# Mutations at the interface of an antibody Fv with a bacterial cold-shock protein

Target, a bacterial cold-shock protein: MPTGTVKWFNPEKGYGAINPDDGSAEVFVHHTSISASGFRNLDEGQAVEYDVTDGPKGPQAENVTSA

Starting antibody Fv: VH: EVQLVESGGGLVQPGGSLRLSCATSGYTLNKGTMHWMRQAPGKGLEWVAGINLRRGSTSYADSVKGRFTISVDKSKNTLYLQMNSLRAEDTAVYYCARLDDDDDDYFGHGLDVWGQGTLVTVSS VL: DIQMTQSPSSLSASVGDRVTITCRASQDIDKVLNWYQQKPGKAPKLLIYYASTLQSGVPSRFSGSGSGTDYTLTISSLQPEDFATYYCQQNLKYPLTFGAGTKVEIK

Co-folded model of the target and the binder:
């Protein structure tokens, strides 16, 4: 399962970017893809696990959870 | 003024192939995404394929994966849809459209420019 | 895939009427929803993007609202040129998906 660190996340707009651990291109994360923990928010530098899919603006994360 | 003009539609037998073209003007194919939609006679709109102009990545509806290929030739300002192994259910008017990508707006401004469409009829 | 359920499938209205069309997504799309108008024999025309932002050149009688899964297009005072079919479309995830359309007809 891909892993990475949150590069940034804007909680007001509800999206951000993940730096993959394998050095591949940034992955977009939308708050609706954060797994149910009650909060749809991520902190800069947070370690995450996720799936990658194609999105309208490039690689996009799914099923994002704390690593 | 940005304009998109589709061409290449026509009558084709099932199992045949056809290449659609979408000539662009007033727009450099270097950012945002371009898409093909189709509309069967009397039916609604269906997304077929998209291409990211900066990255070159492509995506397809499940109904066309493995049969259709979207591509762009930036030197000719032209988007293409190569359609192979055509089936009766591929009969539709095909539209090209752009989704422009403003620098600070991840979601863009919708499909803001459309061509007038080209009819593809797949009939035995 | 995100399914878009649009209602009603058709409606009849008179010039001057207030018209409301709804669109429901099968999952939260966080306002990443567009509205299009299509007249017979013509390509669709973008009316509204990001749920509520009016596209340039679109009359102010058109408005959009909604969040989460539920979205609405409103025409405040229907004009003769507004008789058309309207589509919603989500742009959050591939495949891009449209509602089935709402045909607005003269009463």
């Amino acid at each position: 399962m891909p892993t990475g660190t949150v590069k940034w996340f804007n909680p007001e707009k509800g999206y951000g970017a993940i730096n993959p651990d394998d050095g591949s291109a940034e992955v977009f994360v939308h708050h609706t893809s954060i797994s149910a923990s009650g909060f749809r928010n991520l902190d800069e530098g947070q370690a995450v696990e996720y799936d990658v899919t194609d999105g309208p603006k490039g690689p996009q994360a799914e099923n994002v959870t704390s690593a | 003024e940005v304009q998109l003009v589709e061409s290449g539609g026509g009558l084709v037998q099932p199992g045949g192939s056809l290449r659609l073209s979408c000539a662009t003007s007033g727009y450099t194919l270097n950012k945002g995404t371009m898409h093909w939609m189709r509309q069967a006679p009397g039916k609604g709109l269906e997304w077929v394929a998209g291409i990211n102009l900066r990255r070159g990545s492509t995506s397809y509806a499940d109904s066309v994966k493995g049969r259709f290929t979207i591509s762009v030739d930036k030197s000719k300002n032209t988007l293409y849809l190569q359609m192979n192994s055509l089936r009766a259910e591929d009969t539709a008017v095909y539209y090209c459209a752009r989704l422009d990508d403003d620098d600070d707006d991840y979601f863009g401004h919708g499909l803001d420019v459309w061509g007038q469409g080209t009819l593809v009829t797949v009939s035995s | 895939d995100i399914q878009m359920t649009q209602s009603p499938s058709s409606l009849s209205a008179s010039v001057g009427d207030r018209v409301t069309i709804t669109c429901r997504a099968s999952q939260d799309i966080d306002k990443v929803l567009n509205w299009y108008q299509q007249k017979p024999g013509k390509a669709p025309k973008l009316l509204i993007y990001y749920a509520s932002t009016l596209q340039s050149g679109v009359p102010s009688r058109f408005s959009g609202s909604g969040s989460g899964t539920d979205y609405t297009l409103t025409i405040s005072s229907l004009q003769p040129e507004d008789f058309a079919t309207y589509y919603c479309q989500q742009n959050l995830k591939y495949p891009l998906t449209f509602g089935a359309g709402t045909k607005v007809e003269i009463k």

The site centres on the target's strand residues Trp8, Tyr15, Phe28 and His30. Around them lie helical His31 and Thr32, the Gly55–Gly58 loop, and the polar strand residues Asp54, Gln60 and Glu62. Antibody residues are labelled heavy or light, and unlabelled residues are the target's. Numbering is sequential along each chain.

All structures and outcomes here are computed, not measured, and real binding may differ.

## Step 1. Light Asp30

Threonine in place of light Asp30, in CDR-L1, is predicted to strengthen binding and enters the working design. Aspartate touches and hydrogen-bonds to both His30 and His31. Threonine keeps His30, while light Asp28 takes over His31 and light Gln27 bonds to Thr32. This rearrangement may outweigh the loss of some heavy-chain contacts with Lys57 and His30.

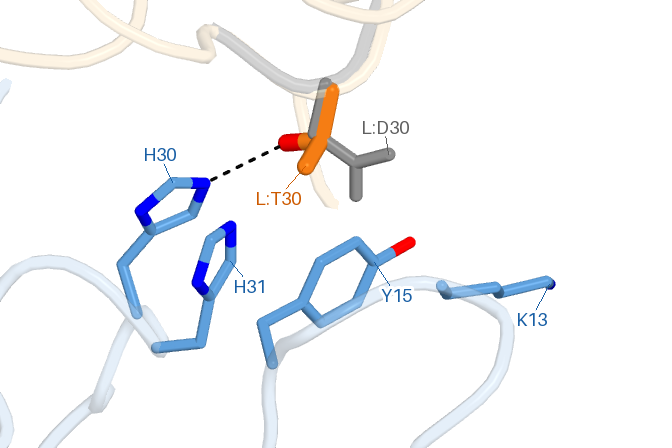
Light Asp30 (old, gray, overlaid on the new pose) and threonine (new, orange), with target Lys13, Tyr15, His30 and His31 (blue). In every panel, a dashed line is a polar contact in that particular model; the text goes by what most predictions agree on, which may be fewer bonds.

## Step 2. Heavy Phe107 and light Asp28

Histidine in place of heavy Phe107 (CDR-H3), with threonine in place of light Asp28 (CDR-L1), is expected to hurt greatly. The phenylalanine rests against Tyr15 and Phe28, and the aspartate hydrogen-bonds to His31. The variant cannot be placed reliably, and neither mutation can be blamed alone. Both are dropped.

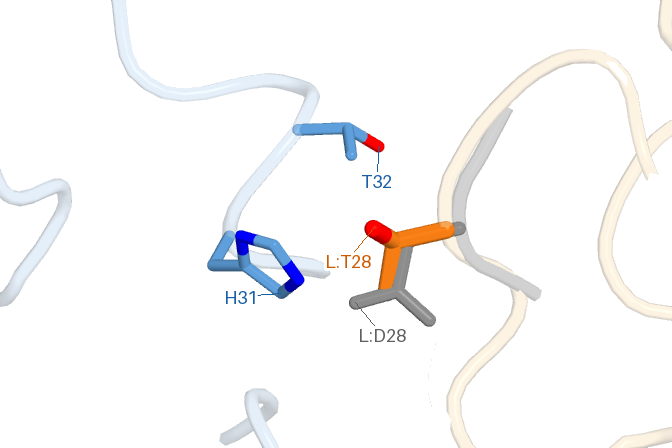
Threonine in place of light Asp28, with His31 and Thr32.

## Step 3. Light Tyr94

Asparagine in place of light Tyr94, in CDR-L3, is predicted to weaken binding and is not kept. Tyrosine lies against Asp54, Gly55 and Pro56. The variant's position is uncertain, but a small amide probably cannot cover this stretch as a ring does.

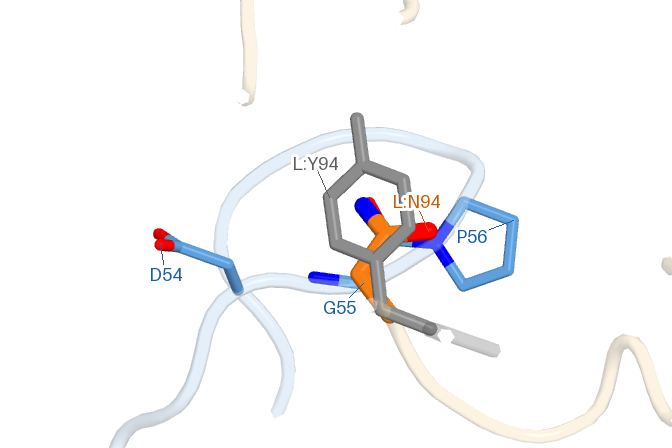
Asparagine in place of light Tyr94, with Asp54, Gly55 and Pro56.

## Step 4. Heavy Asp105 and light Tyr50

Glutamine in place of heavy Asp105 (CDR-H3) and methionine in place of light Tyr50 (CDR-L2) are together expected to help, and both join the working design. The old residues only graze Lys57 and Tyr15, respectively, and the new ones make no consistent contact. Heavy Phe107 gains packing against Lys57, while light Leu92 loses a backbone hydrogen bond to Gln60. These changes do not clearly explain the gain.

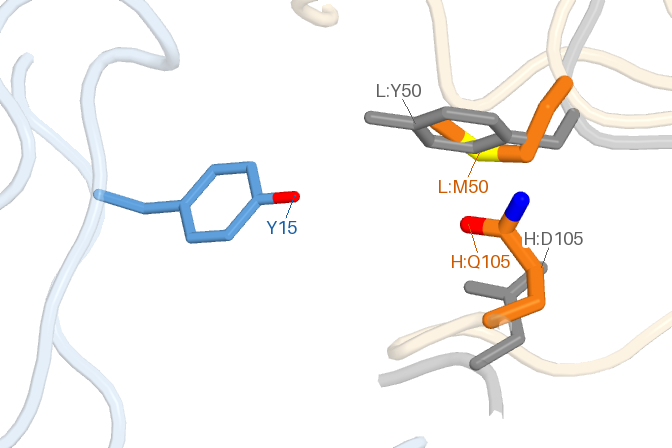
Methionine in place of light Tyr50 and glutamine in place of heavy Asp105, with Tyr15.

## Step 5. Light Asp28

Tyrosine in place of light Asp28 makes the antibody much less likely to bind, by the model, and is discarded. Aspartate sits against His31 and hydrogen-bonds to it. No dependable structure emerges with tyrosine, whose ring may be too bulky for this polar contact.

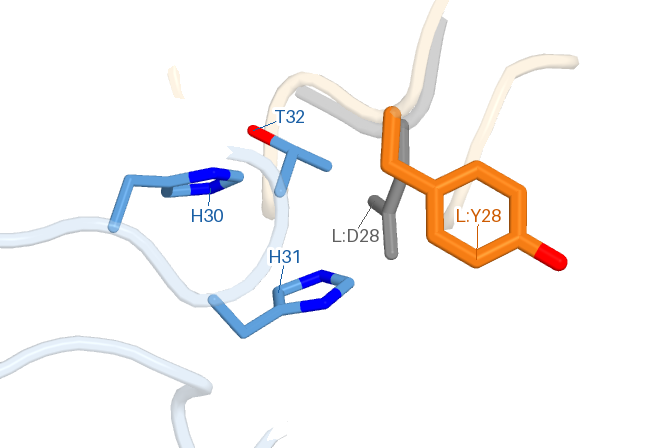
Tyrosine in place of light Asp28, overlaid on the earlier pose, with His30, His31 and Thr32.

## Step 6. Light Leu92

Tryptophan in place of light Leu92, in CDR-L3, is predicted to weaken binding sharply, so leucine stays. Leucine fits against Phe28 and His30. The larger indole may crowd these rings, although the variant's placement is too uncertain to show it.

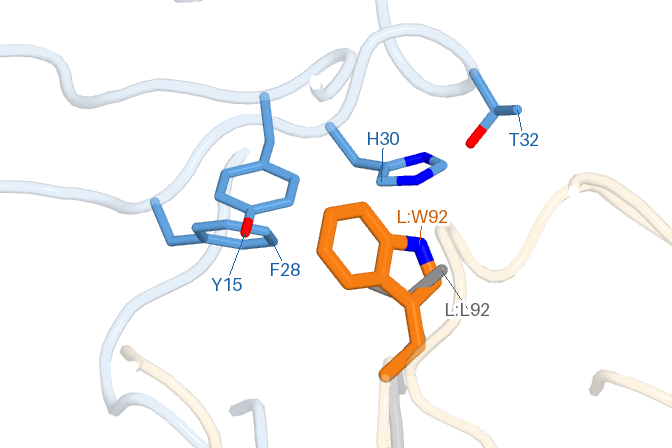
Tryptophan in place of light Leu92, overlaid on the earlier pose, with Tyr15, Phe28, His30 and Thr32.

## Step 7. Light Thr30

Aspartate in place of light Thr30, reversing step 1, is expected to hurt greatly. Aspartate reclaims His31, light Asp28 and light Gln27 lose their hydrogen bonds to the helix, and heavy Phe107 trades Lys57 for His30. Threonine is retained, and its advantage seems to lie partly in the contacts it allows its neighbours.

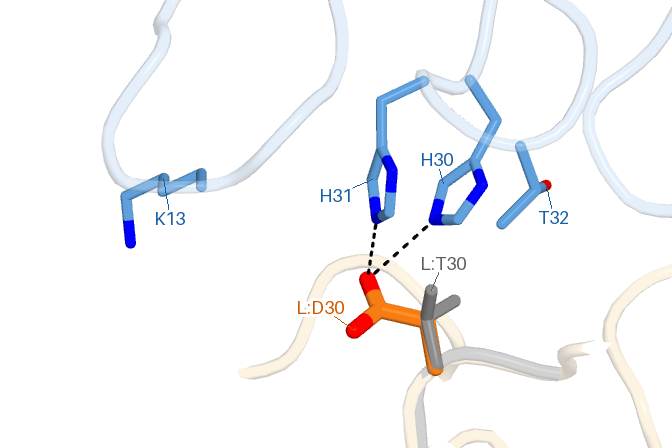
Aspartate in place of light Thr30, old binder overlaid on the new pose, with Lys13, His30, His31 and Thr32.

## Step 8. Light Thr30 and light Tyr94

With lysine in place of light Thr30 and phenylalanine in place of light Tyr94, predicted binding is far weaker, and neither is kept. The original residues engage His30 and the Asp54–Pro56 stretch, respectively. The variant has no trustworthy pose, and this step alone cannot separate the two mutations.

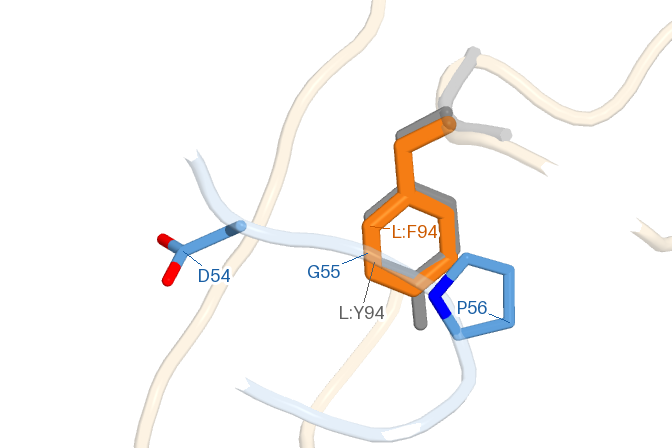
Phenylalanine in place of light Tyr94, overlaid on the earlier pose, with Asp54, Gly55 and Pro56.

## Step 9. Light Tyr94

Phenylalanine in place of light Tyr94, on its own, leaves predicted binding about the same, and tyrosine stays. Either ring covers Asp54, Gly55 and Pro56, so the hydroxyl appears dispensable. This implicates the lysine in step 8, whose long, charged side chain may fit poorly beside His30.

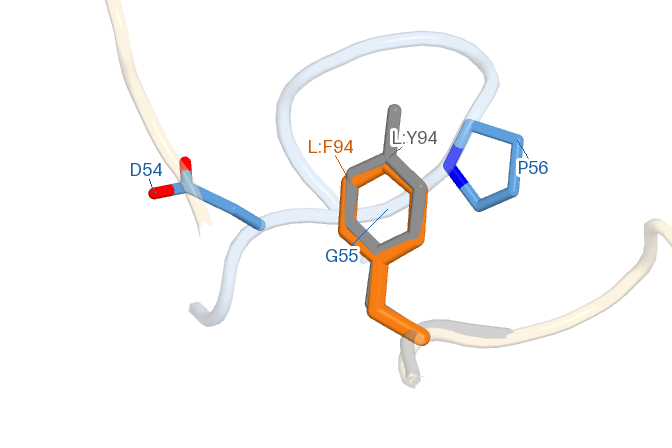
Phenylalanine in place of light Tyr94, with Asp54, Gly55 and Pro56.

## Step 10. Heavy Phe107

Leucine in place of heavy Phe107 is predicted to weaken binding greatly and is rejected. Leucine still meets Tyr15 and Phe28 but no longer Lys57, and heavy Tyr106 also loses its packing and backbone hydrogen bond with that lysine. New contacts from heavy Leu99 and light Leu96 to Pro56 apparently do not compensate.

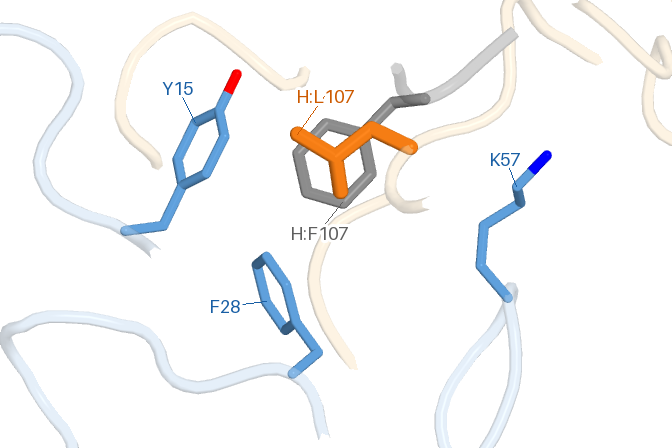
Leucine in place of heavy Phe107, with Tyr15, Phe28 and Lys57.

## Step 11. Light Leu92

Tyrosine in place of light Leu92 is expected to hurt and is not adopted. It exchanges packing against Phe28 and His30 for hydrogen bonds to Glu62 and, through its backbone, Gln60. The antibody shifts, gaining heavy-chain contacts with Pro56 and Tyr15, but heavy Phe107 leaves Tyr15 and Phe28. The added bonds seem a poor trade for the aromatic packing.

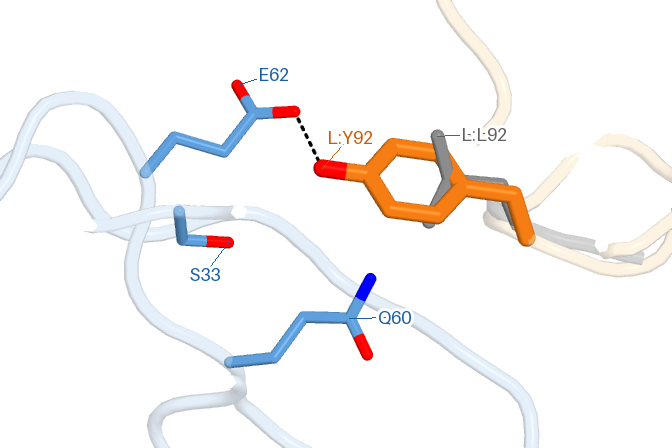
Tyrosine in place of light Leu92, old binder overlaid on the new pose, with Ser33, Gln60 and Glu62.

## Step 12. Light Asn91

Tryptophan in place of light Asn91, in CDR-L3, is predicted to strengthen binding greatly and enters the working design. Both residues merely brush Pro56, and light Gln27 loses its hydrogen bond to Thr32, so the contacts do not explain the result. The indole might brace the antibody's own loops.

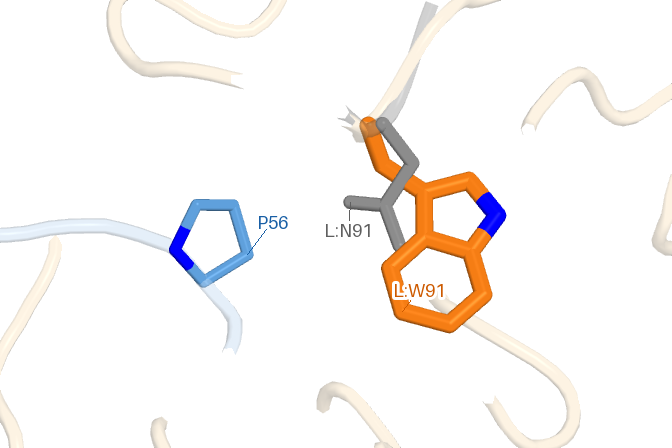
Tryptophan in place of light Asn91, with Pro56.

## Step 13. Heavy Ser57 and light Thr30

Asparagine in place of heavy Ser57 (CDR-H2), with isoleucine in place of light Thr30, makes binding much less likely, by the model. Asparagine preserves the hydrogen bond to Asp54 and adds packing there. Isoleucine still touches Tyr15 and His30 but lacks threonine's hydrogen bond to His30. That loss is a plausible cause, though it is not isolated. Neither mutation is kept.

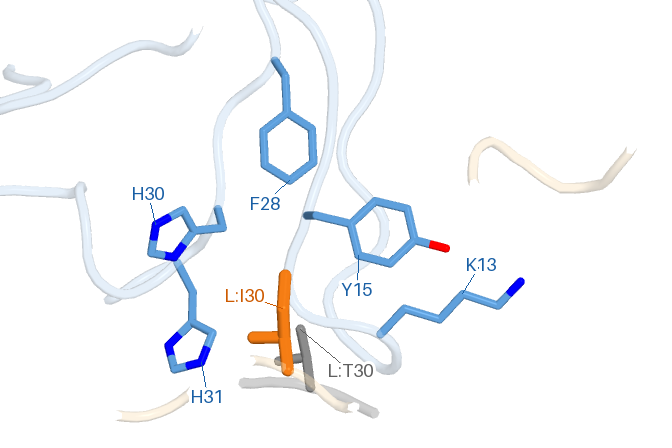
Isoleucine in place of light Thr30, with Lys13, Tyr15, Phe28, His30 and His31.

## Step 14. Heavy Phe107

Leucine in place of heavy Phe107, now alongside light Trp91, is again expected to hurt greatly and is dropped. Where phenylalanine lies against Tyr15, Phe28 and Lys57, leucine only skims the target. Heavy Tyr106 loses its Tyr15 contact and its backbone bond to Lys57, although other residues gain contacts with Pro56 and Lys57. The phenyl ring probably helps seat its neighbour.

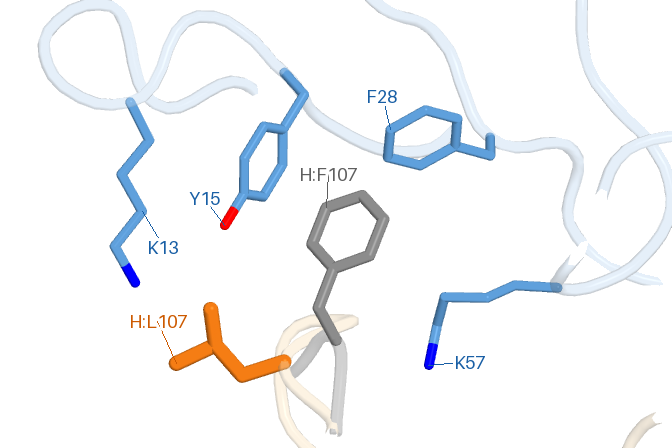
Leucine in place of heavy Phe107, with Lys13, Tyr15, Phe28 and Lys57.

## Step 15. Light Tyr94

Phenylalanine in place of light Tyr94, with light Trp91 present, has essentially no predicted effect, and tyrosine remains. Packing along Asp54–Pro56 persists, while light Thr30 loses touch with Tyr15. Once more, the ring appears to matter more than its hydroxyl.

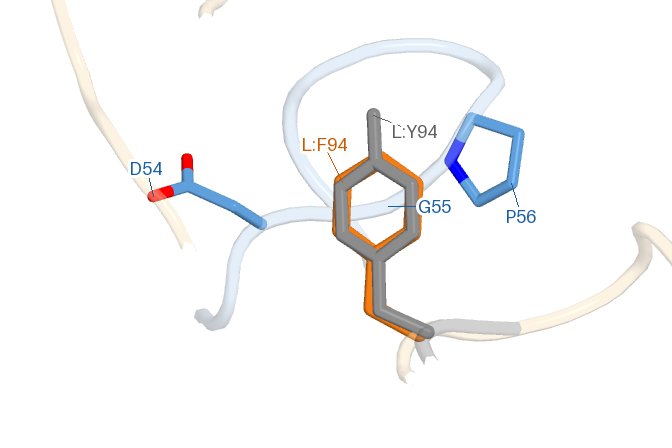
Phenylalanine in place of light Tyr94, with Asp54, Gly55 and Pro56.

## Step 16. Heavy Leu99

Tyrosine in place of heavy Leu99, in CDR-H3, is predicted to weaken binding severely and is discarded. Leucine scarcely reaches Pro56, and tyrosine scarcely reaches Lys57. Light Gln27 and light Trp91 gain contacts while light Thr30 loses Tyr15, which hardly accounts for so large a drop. The ring may disturb packing within the antibody.

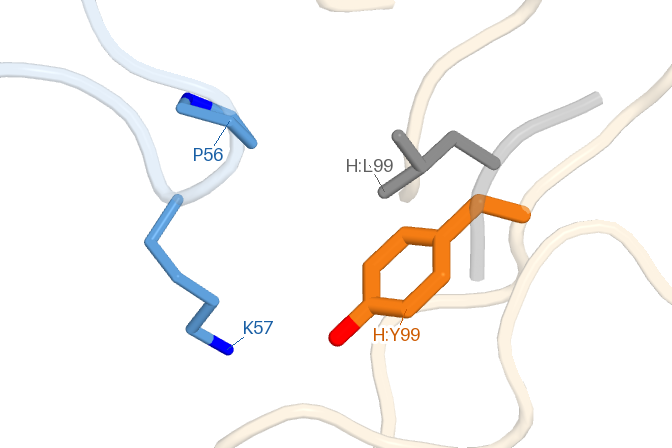
Tyrosine in place of heavy Leu99, with Pro56 and Lys57.

## The final design

The best design carries light Thr30, light Met50, light Trp91 and heavy Gln105. It is predicted to bind far better than the starting Fv, with a confidently modelled interface.

Final sequences: VH: EVQLVESGGGLVQPGGSLRLSCATSGYTLNKGTMHWMRQAPGKGLEWVAGINLRRGSTSYADSVKGRFTISVDKSKNTLYLQMNSLRAEDTAVYYCARLDDDDDQYFGHGLDVWGQGTLVTVSS VL: DIQMTQSPSSLSASVGDRVTITCRASQDITKVLNWYQQKPGKAPKLLIYMASTLQSGVPSRFSGSGSGTDYTLTISSLQPEDFATYYCQQWLKYPLTFGAGTKVEIK

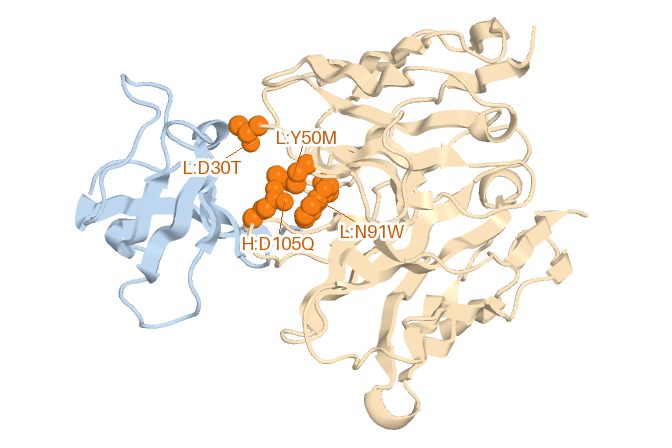
The final complex, target pale blue and antibody pale orange, with side chains that differ from the start as orange spheres.

## What the predictions favor

The predictions favor aromatic rings at heavy 106 and 107, covering Tyr15, Phe28 and Lys57, with heavy Tyr106 also reaching Trp8. Beside the histidines they favor short polar side chains: light Thr30 bonding to His30 and light Asp28 to His31. Light 92 suits a moderately sized hydrophobe such as leucine, and light 94 a tyrosine or phenylalanine over Asp54–Pro56. Heavy Ser57 adds a hydrogen bond to Asp54, and light Lys93 a salt bridge to Glu62.

Residues with little direct contact matter too. Light Trp91 is strongly favored, and light Met50 and heavy Gln105 are favored as a pair.

The predictions argue against leucine at heavy 107, aspartate or probably lysine at light 30, asparagine at light 94, and large aromatic side chains at light 28, light 92 or heavy 99.